Designing a nanobody against a bacterial tautomerase-domain protein

The surface that the binder covers is built from two helical stretches and an adjoining loop, where acidic side chains and arginines lie among alanines and larger aliphatic residues. It belongs to a bacterial 4-oxalocrotonate tautomerase domain-containing protein.

Target: MPIVDIELVAGDPEEGRGQLQALVDELGDLFGSEPGGTWVKLRATDPAGYAENQVVAGEYRPTFVNVQRLRLPHRDERRREMAAVAEIVARTLNRRRENVHVLYAPPAEGRIGFGGELA

Starting nanobody: EVQLVESGGGQVETGGSLRLSCQASGSISDLIFMAWFRQRPGKEREFVATITIRGGTKTYGSSVKGRFTISRDNAKSTVYLQMNSLKPEDTAVYYCYAFSLDGESWGQGTQVTVSS

Co-folded model of the target and the binder:
């Protein structure tokens, strides 16, 4: 069930779309999902709409990844999975691993519905 | 720790084919994926192909897609890179790479030279 939202700071609004299927398939393998069990949403943020405190305008290449799972793995496993998510995203989207930032959302168990049915 | 041993590099004419092999040993039960990278003369190391261990998902760099094929022997921890329709710009040192729960490992590299 993992839902993964990926935001690229990129001047080309289509950046990454050619790699999207490979990306979701690799993440699905990581999460142990059955076909259709991992979902990725990819969007680009225009660099004109992105800024960092105390930094003048420049070449910004961050990638922000939000991972929503039904249940979160234990802290040690989560740390390792986070590292793998960052590596997969960086490699497939041609970004530096140190510029890929991964956040886990609170677990969705009891709070997410699929087609109108609570999970 | 994972140890990687590459083989199969060499010299080949434009349009030719070559097959690289990489055998993983050591703490291989925690492997997540294996990959090939290359470093062309005067360039930074670049991604070539990857294969995930659990699902076998294959991903390719744009410059090699359709010409190179990554594969894995299910009974062994060996990954292959079949390189077809080779071009002079494919000349590089090719590195095997493994990413595991315990970290990442690199092979020693094997030279591929494609002559005109």
């Amino acid at each position: 069930m993992p839902i993964v939202d990926i935001e690229l700071v990129a001047g080309d609004p289509e950046e990454g779309r050619g790699q999207l299927q490979a990306l979701v398939d690799e993440l699905g393998d990581l999460f142990g999902s059955e076909p259709g069990g991992t979902w990725v949403k990819l969007r680009a943020t225009d660099p004109a709409g992105y800024a960092e405190n105390q930094v003048v305008a420049g070449e910004y290449r961050p990638t922000f990844v939000n991972v929503q799972r039904l249940r979160l793995p234990h802290r040690d496993e989560r740390r390792r999975e986070m590292a793998a998510v960052a590596e997969i995203v960086a490699r497939t989207l041609n970004r530096r691993r140190e510029n890929v930032h991964v956040l886990y959302a609170p677990p969705a168990e009891g709070r997410i519905g699929f087609g109108g049915e609570l999970a | 720790e994972v140890q990687l041993v590459e083989s199969g590099g060499g010299q080949v004419e434009t349009g030719g084919s070559l097959r690289l092999s990489c055998q993983a040993s050591g703490s291989i039960s925690d492997l997540i994926f294996m990959a090939w990278f290359r470093q062309r003369p005067g360039k930074e190391r670049e991604f070539v192909a990857t294969i995930t261990i659990r699902g076998g998902t294959k991903t390719y760099g744009s410059s090699v897609k359709g010409r190179f094929t990554i594969s894995r022997d299910n009974a062994k921890s060996t990954v292959y890179l079949q390189m077809n329709s080779l071009k002079p710009e494919d000349t590089a040192v090719y590195y095997c790479y493994a990413f595991s729960l315990d970290g990442e490992s690199w092979g020693q590299g094997t030279q591929v030279t494609v002559s005109s």

Numbering runs sequentially along each chain and follows no antibody scheme. Every structure, and every gain, loss or lack of change, is a computational estimate, not a measurement.

Trial 1. When you put F33L into the binder, predicted affinity for the target rises. The starting design has no reliable placement, whereas the variant settles with L33, in CDR1, lightly touching target E26, E87, I88 and R91. With such faint contacts, the benefit may come from removing a ring that fits poorly between the helices. This variant becomes the current lead.

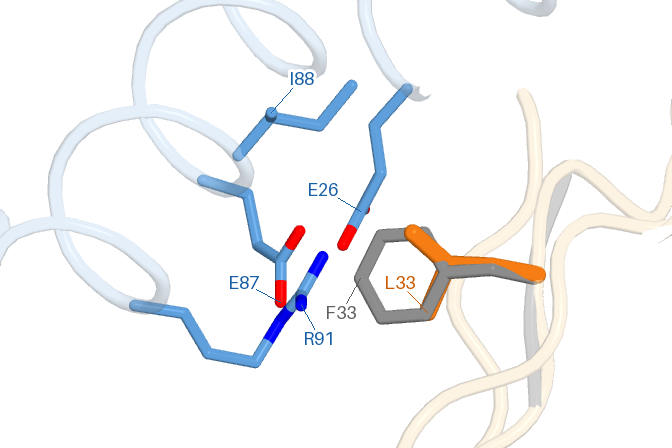
F33L, with the old side chain in gray, the new in orange, and target E26, E87, I88 and R91 in blue. Only one of the repeated predictions is pictured each time, with dashes for its possible hydrogen bonds; the text follows the consensus of the predictions, so the two can differ.

Trial 2. As for G56S, T57Q and F99Y together, the binder is predicted to hold the target far more loosely. In the current lead's CDR2, G56 brushes target D29, while T57 hydrogen-bonds to it and rests against target D25. In CDR3, F99 covers target A83, A84 and E87. The variant cannot be placed reliably, and no single mutation can be blamed. All three are dropped.

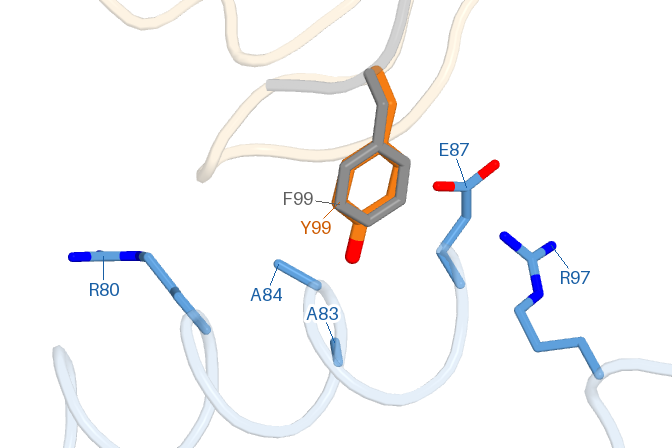
F99Y beside target R80, A83, A84, E87 and R97.

Trial 3. It would seem that L33V, D102L and E104D leave modelled affinity lower. In the current lead, L33 touches the helices lightly, and in CDR3, D102 has no steady partner while E104 forms a salt bridge with target R97. Valine and aspartate each shorten a contacting side chain, so lost reach could explain the uncertain pose, although the three effects cannot be separated. None is kept.

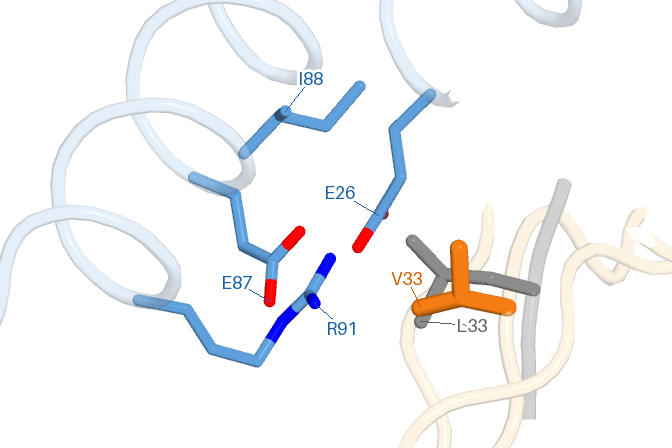
L33V beside target E26, E87, I88 and R91.

Trial 4. For the T52R, G55K and F99V variant, computed affinity declines. In the current lead's CDR2, T52 lies against target E26 and hydrogen-bonds to target D29, which G55 grazes. Positive charges might seem suited to these acids, yet no dependable pose emerges. The long side chains may crowd the loop, or valine may cover too little of the target alanines under F99. The current lead stands.

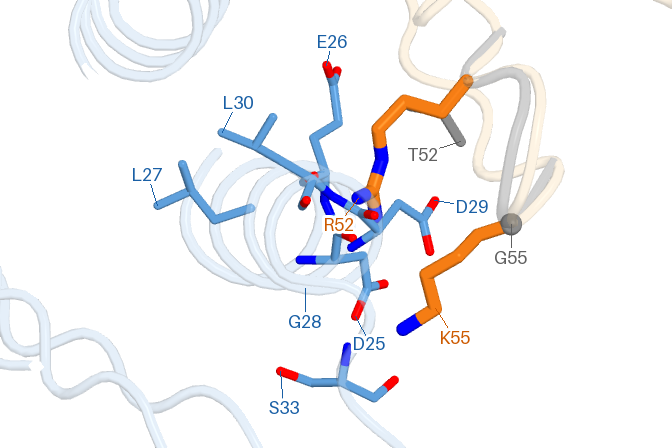
T52R and G55K, laid onto the earlier pose, near target D25, E26, D29 and L30.

Trial 5. Put R54M into the binder, and predicted affinity falls sharply. R54 in CDR2 hydrogen-bonds to the backbone of target D29 and leans on target G32. Methionine is also long but lacks arginine's charge and side-chain hydrogen-bond donors, which may be why the binder loses its defined position. R54 stays.

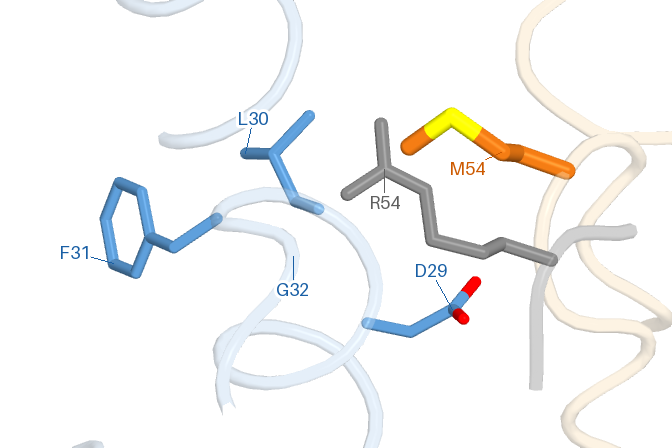
R54M beside target D29, L30, F31 and G32.

Trial 6. With I32L, the binder is expected to grip the target more loosely. I32 in CDR1 only skims target L30 and A84, yet moving its branch point leaves the pose unresolved. Such light contacts do not readily explain the loss, though the β-branched shape may help organize the loop. I32 is retained.

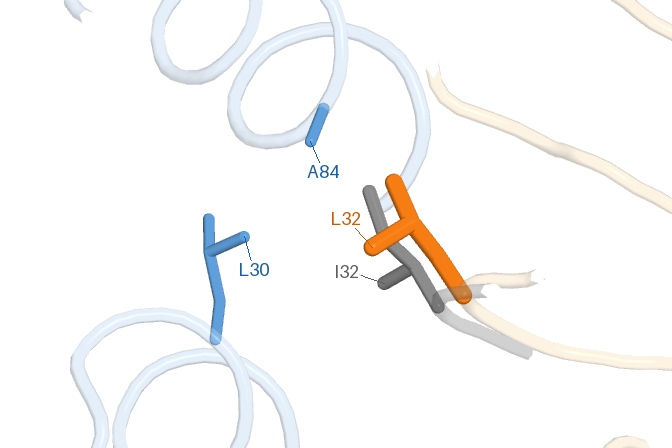
I32L beside target L30 and A84.

Trial 7. It appears that F99I leaves computed affinity much lower. The F99 ring lies across target A83, A84 and E87, and with isoleucine there is no convincing pose. Alanines leave a shallow patch on a helix, which a flat ring probably covers better than a branched aliphatic group. The current lead keeps F99.

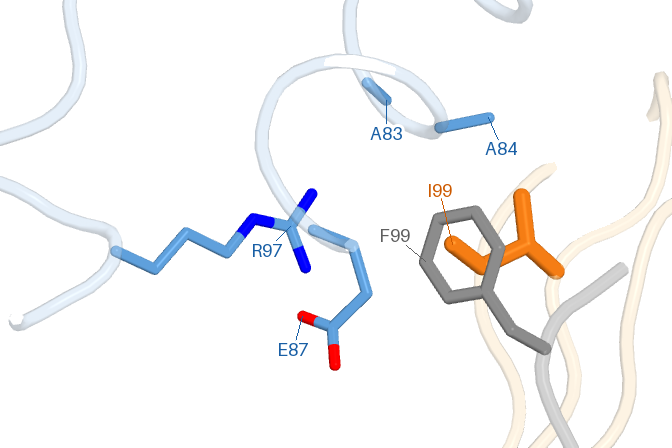
F99I beside target A83, A84, E87 and R97.

Trial 8. For the E104A variant, predicted affinity declines steeply. Alanine cannot make the salt bridge from E104 to target R97, and the binder no longer docks reliably. This single mutation suggests that the charge pair helps anchor CDR3, so E104 remains.

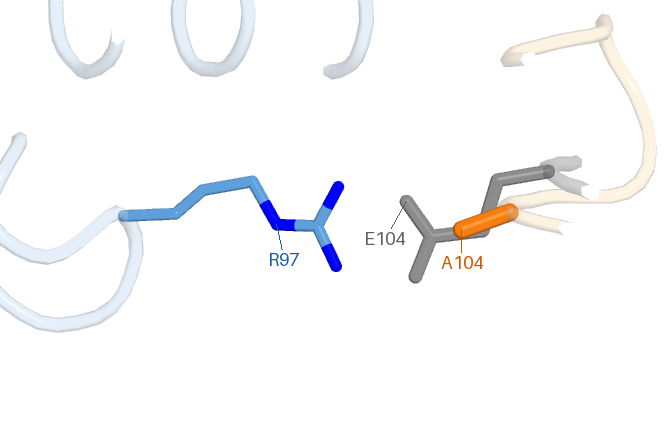
E104A beside target R97.

Trial 9. When you put T52F into the binder, modelled affinity rises greatly. Threonine's hydrogen bond to target D29 goes, but the ring still lies against target E26 and D29 and now reaches I88 on the other helix. Target D29 gains backbone hydrogen bonds from binder G55 and G56 and contact with T57, while R54 leaves target G32. Spanning both helices, with D29 satisfied elsewhere, plausibly explains the gain. T52F joins F33L in the current lead.

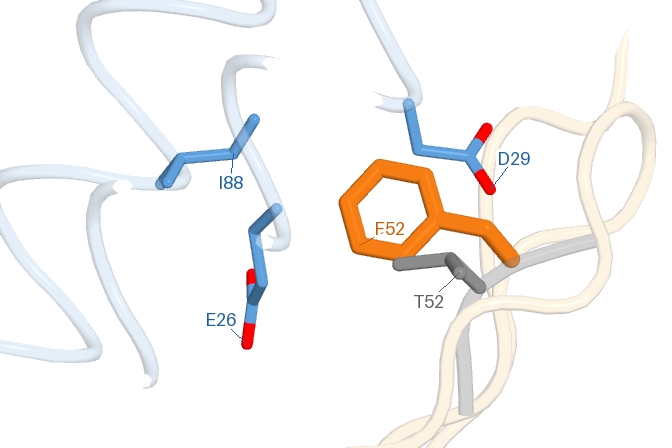
T52F beside target E26, D29 and I88.

Trial 10. As for G56R, K58T and D102E, the binder is predicted to hold the target more tightly. In CDR2, position 56 gives up its backbone bond to target D29, and position 58 has no steady contact before or after. In CDR3, E102 now just reaches target R80. The pose shifts: binder L33 settles against target R91, framework E44 pairs with target R96, and framework F47 meets target N94. In exchange, binder T50 loses its hydrogen bond to target R91, and target D29 loses its packing with F52 and its backbone bond to R54. The gain may come from this repositioning, which cannot be assigned to one mutation. All three enter the current lead.

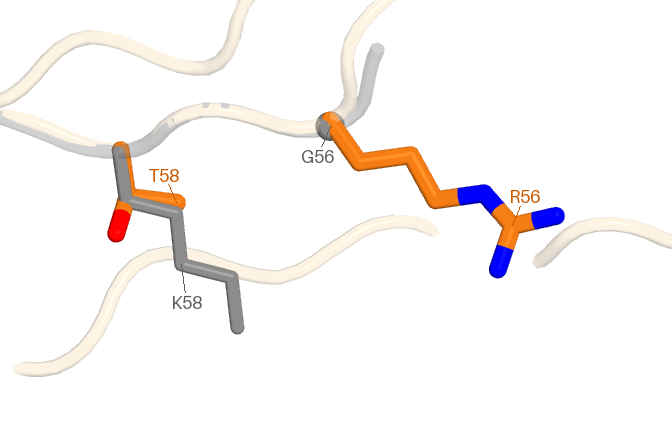
G56R and K58T, with the old binder laid onto the new pose and no target residue close enough to draw.

Trial 11. It would seem that L101A leaves predicted affinity lower. Both side chains at this CDR3 position contact target R80, but with alanine the binder shifts. T50 gains contact with target E26 and a hydrogen bond to target R91, and F52 returns to target D29. Meanwhile binder E44, F47 and T57 lose their contacts with target R96, N94 and A22, respectively. Leucine's bulk may help maintain the orientation, and L101 stays.

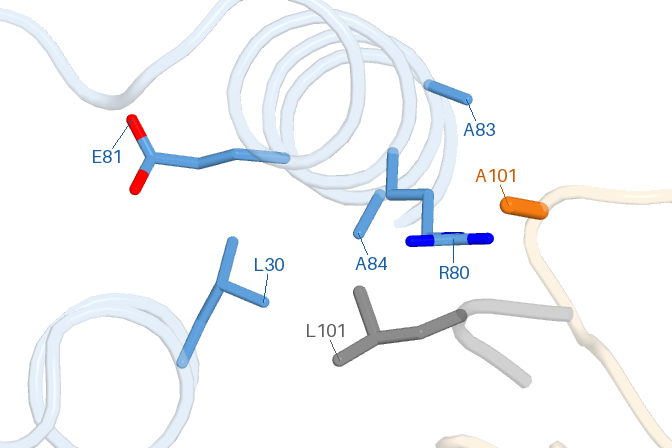
L101A beside target L30, R80, E81, A83 and A84.

Trial 12. For the F52N variant, computed affinity drops heavily. F52 in the current lead nestles against target E26, I88 and R91, whereas the variant finds no settled position. A small polar amide presumably cannot replace a ring against isoleucine and the aliphatic stems of two charged residues. F52 is kept.

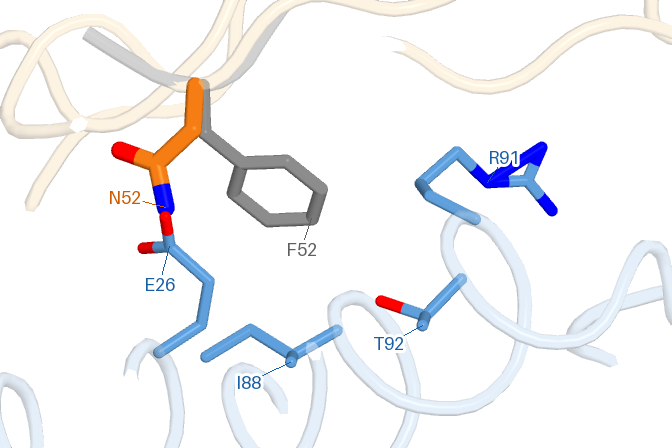
F52N, laid onto the earlier pose, near target E26, I88, R91 and T92.

Trial 13. Put S29D, L31I and L101A into the binder, and expected affinity falls. Binder positions 29 and 31, in CDR1, have no steady target contact before or after, and A101 still meets target R80. The same contacts are traded as in trial 11, which points to L101A as the source of the shift. The current lead is unchanged.

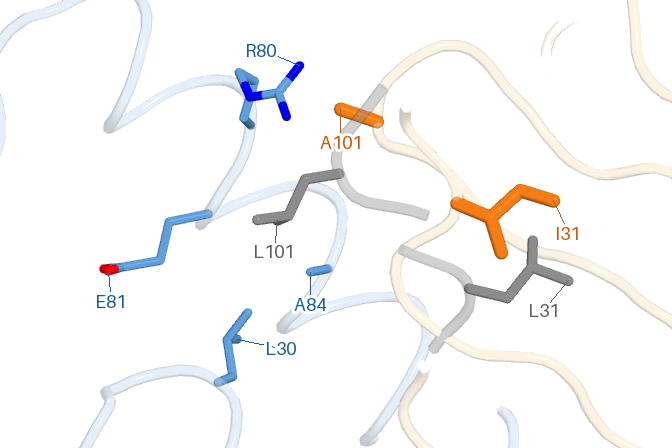
L101A and L31I with target L30, R80, E81 and A84.

Trial 14. With L31I alone, the binder is predicted to attach far more loosely. Neither side chain makes a lasting target contact, so the contacts do not explain this. An effect on CDR1 shape is possible, but the milder loss in trial 13 suggests that it depends on the rest of the sequence. L31 stays.

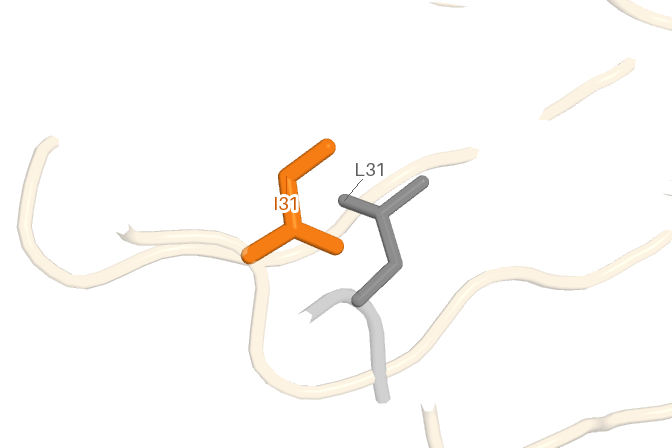
L31I, with no target residue close enough to draw.

Trial 15. It appears that I53F, L101A and G103W leave modelled affinity about where it was. Positions 53 in CDR2 and 103 in CDR3 remain without steady partners, and A101 keeps contact with target R80. The pose shifts again: binder T50 and F52 gain the contacts seen in trial 11, while L33, E44 and F47 lose their hold on target R91, R96 and N94. One or both new rings may indirectly offset L101A, though the contacts do not show how. Nothing is carried forward.

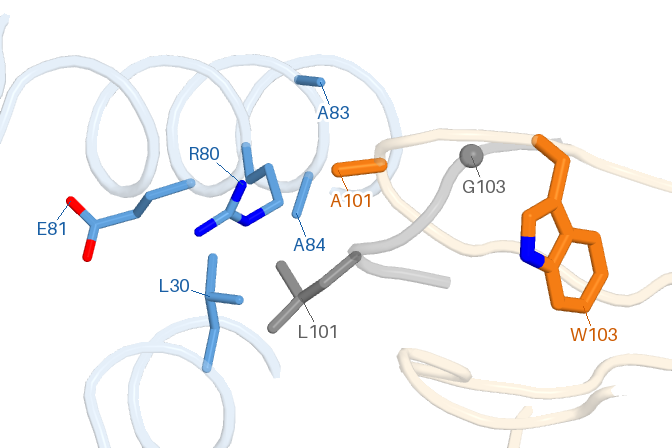
L101A and G103W with target L30, R80, E81, A83 and A84.

Trial 16. For the G55A variant, predicted affinity declines sharply. G55 grazes target E26, but alanine has no steady contact, and binder F47 and T57 come away from target N94 and A22. Glycine permits backbone angles that alanine disfavors, so the added methyl may distort CDR2. G55 is retained.

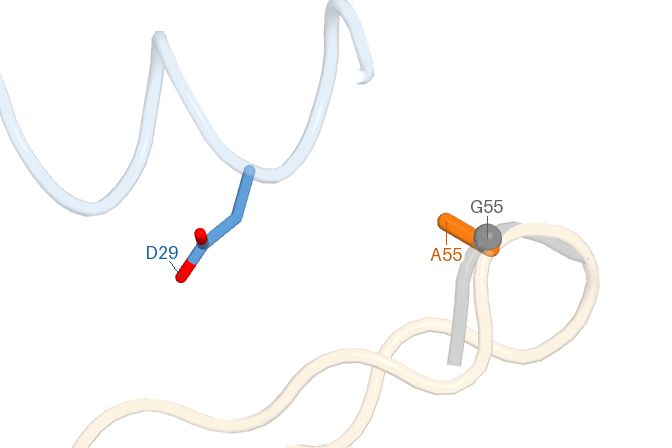
G55A near target D29, with the old binder laid onto the new pose.

The best design overall comes from trial 10 and carries F33L, T52F, G56R, K58T and D102E. It has a confidently modelled interface and is predicted to bind far better than the start.

Final design: EVQLVESGGGQVETGGSLRLSCQASGSISDLILMAWFRQRPGKEREFVATIFIRGRTTTYGSSVKGRFTISRDNAKSTVYLQMNSLKPEDTAVYYCYAFSLEGESWGQGTQVTVSS

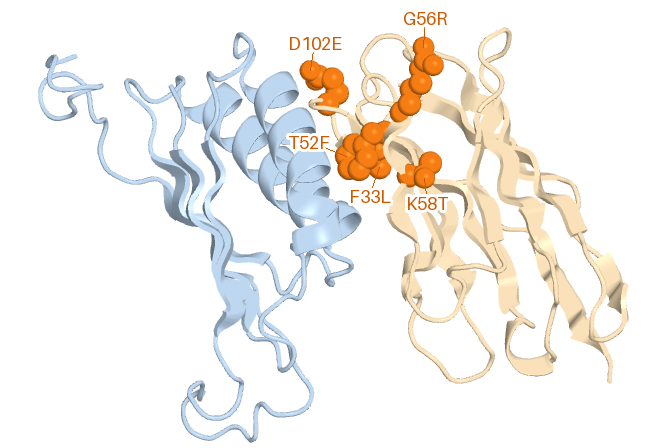
The final complex, with the target pale blue, the binder pale orange and the side chains that differ from the start as orange spheres.

Against this target, the predictions favor aromatic rings on the helices: binder F52 against target E26, I88 and R91, and F99 across target A83, A84 and E87. Target R91 is further surrounded by binder L33, F37, F47 and T50, with leucine preferred to phenylalanine at 33. Aliphatic I32 and L101 cover target I88 and R80. Complementary charges complete the interface, with binder E44, R54 and E104 pairing with target R96, D29 and R97, while binder Y97 hydrogen-bonds to target E87 and R97.

The predictions disfavor a small polar residue at binder position 52, a branched aliphatic one at 99, and removal of the charge at 54 or 104. Trimming L101 brings no advantage in any combination tried. They also favor leaving L31, I32 and G55 alone, since even conservative mutations with little direct contact can cost predicted affinity.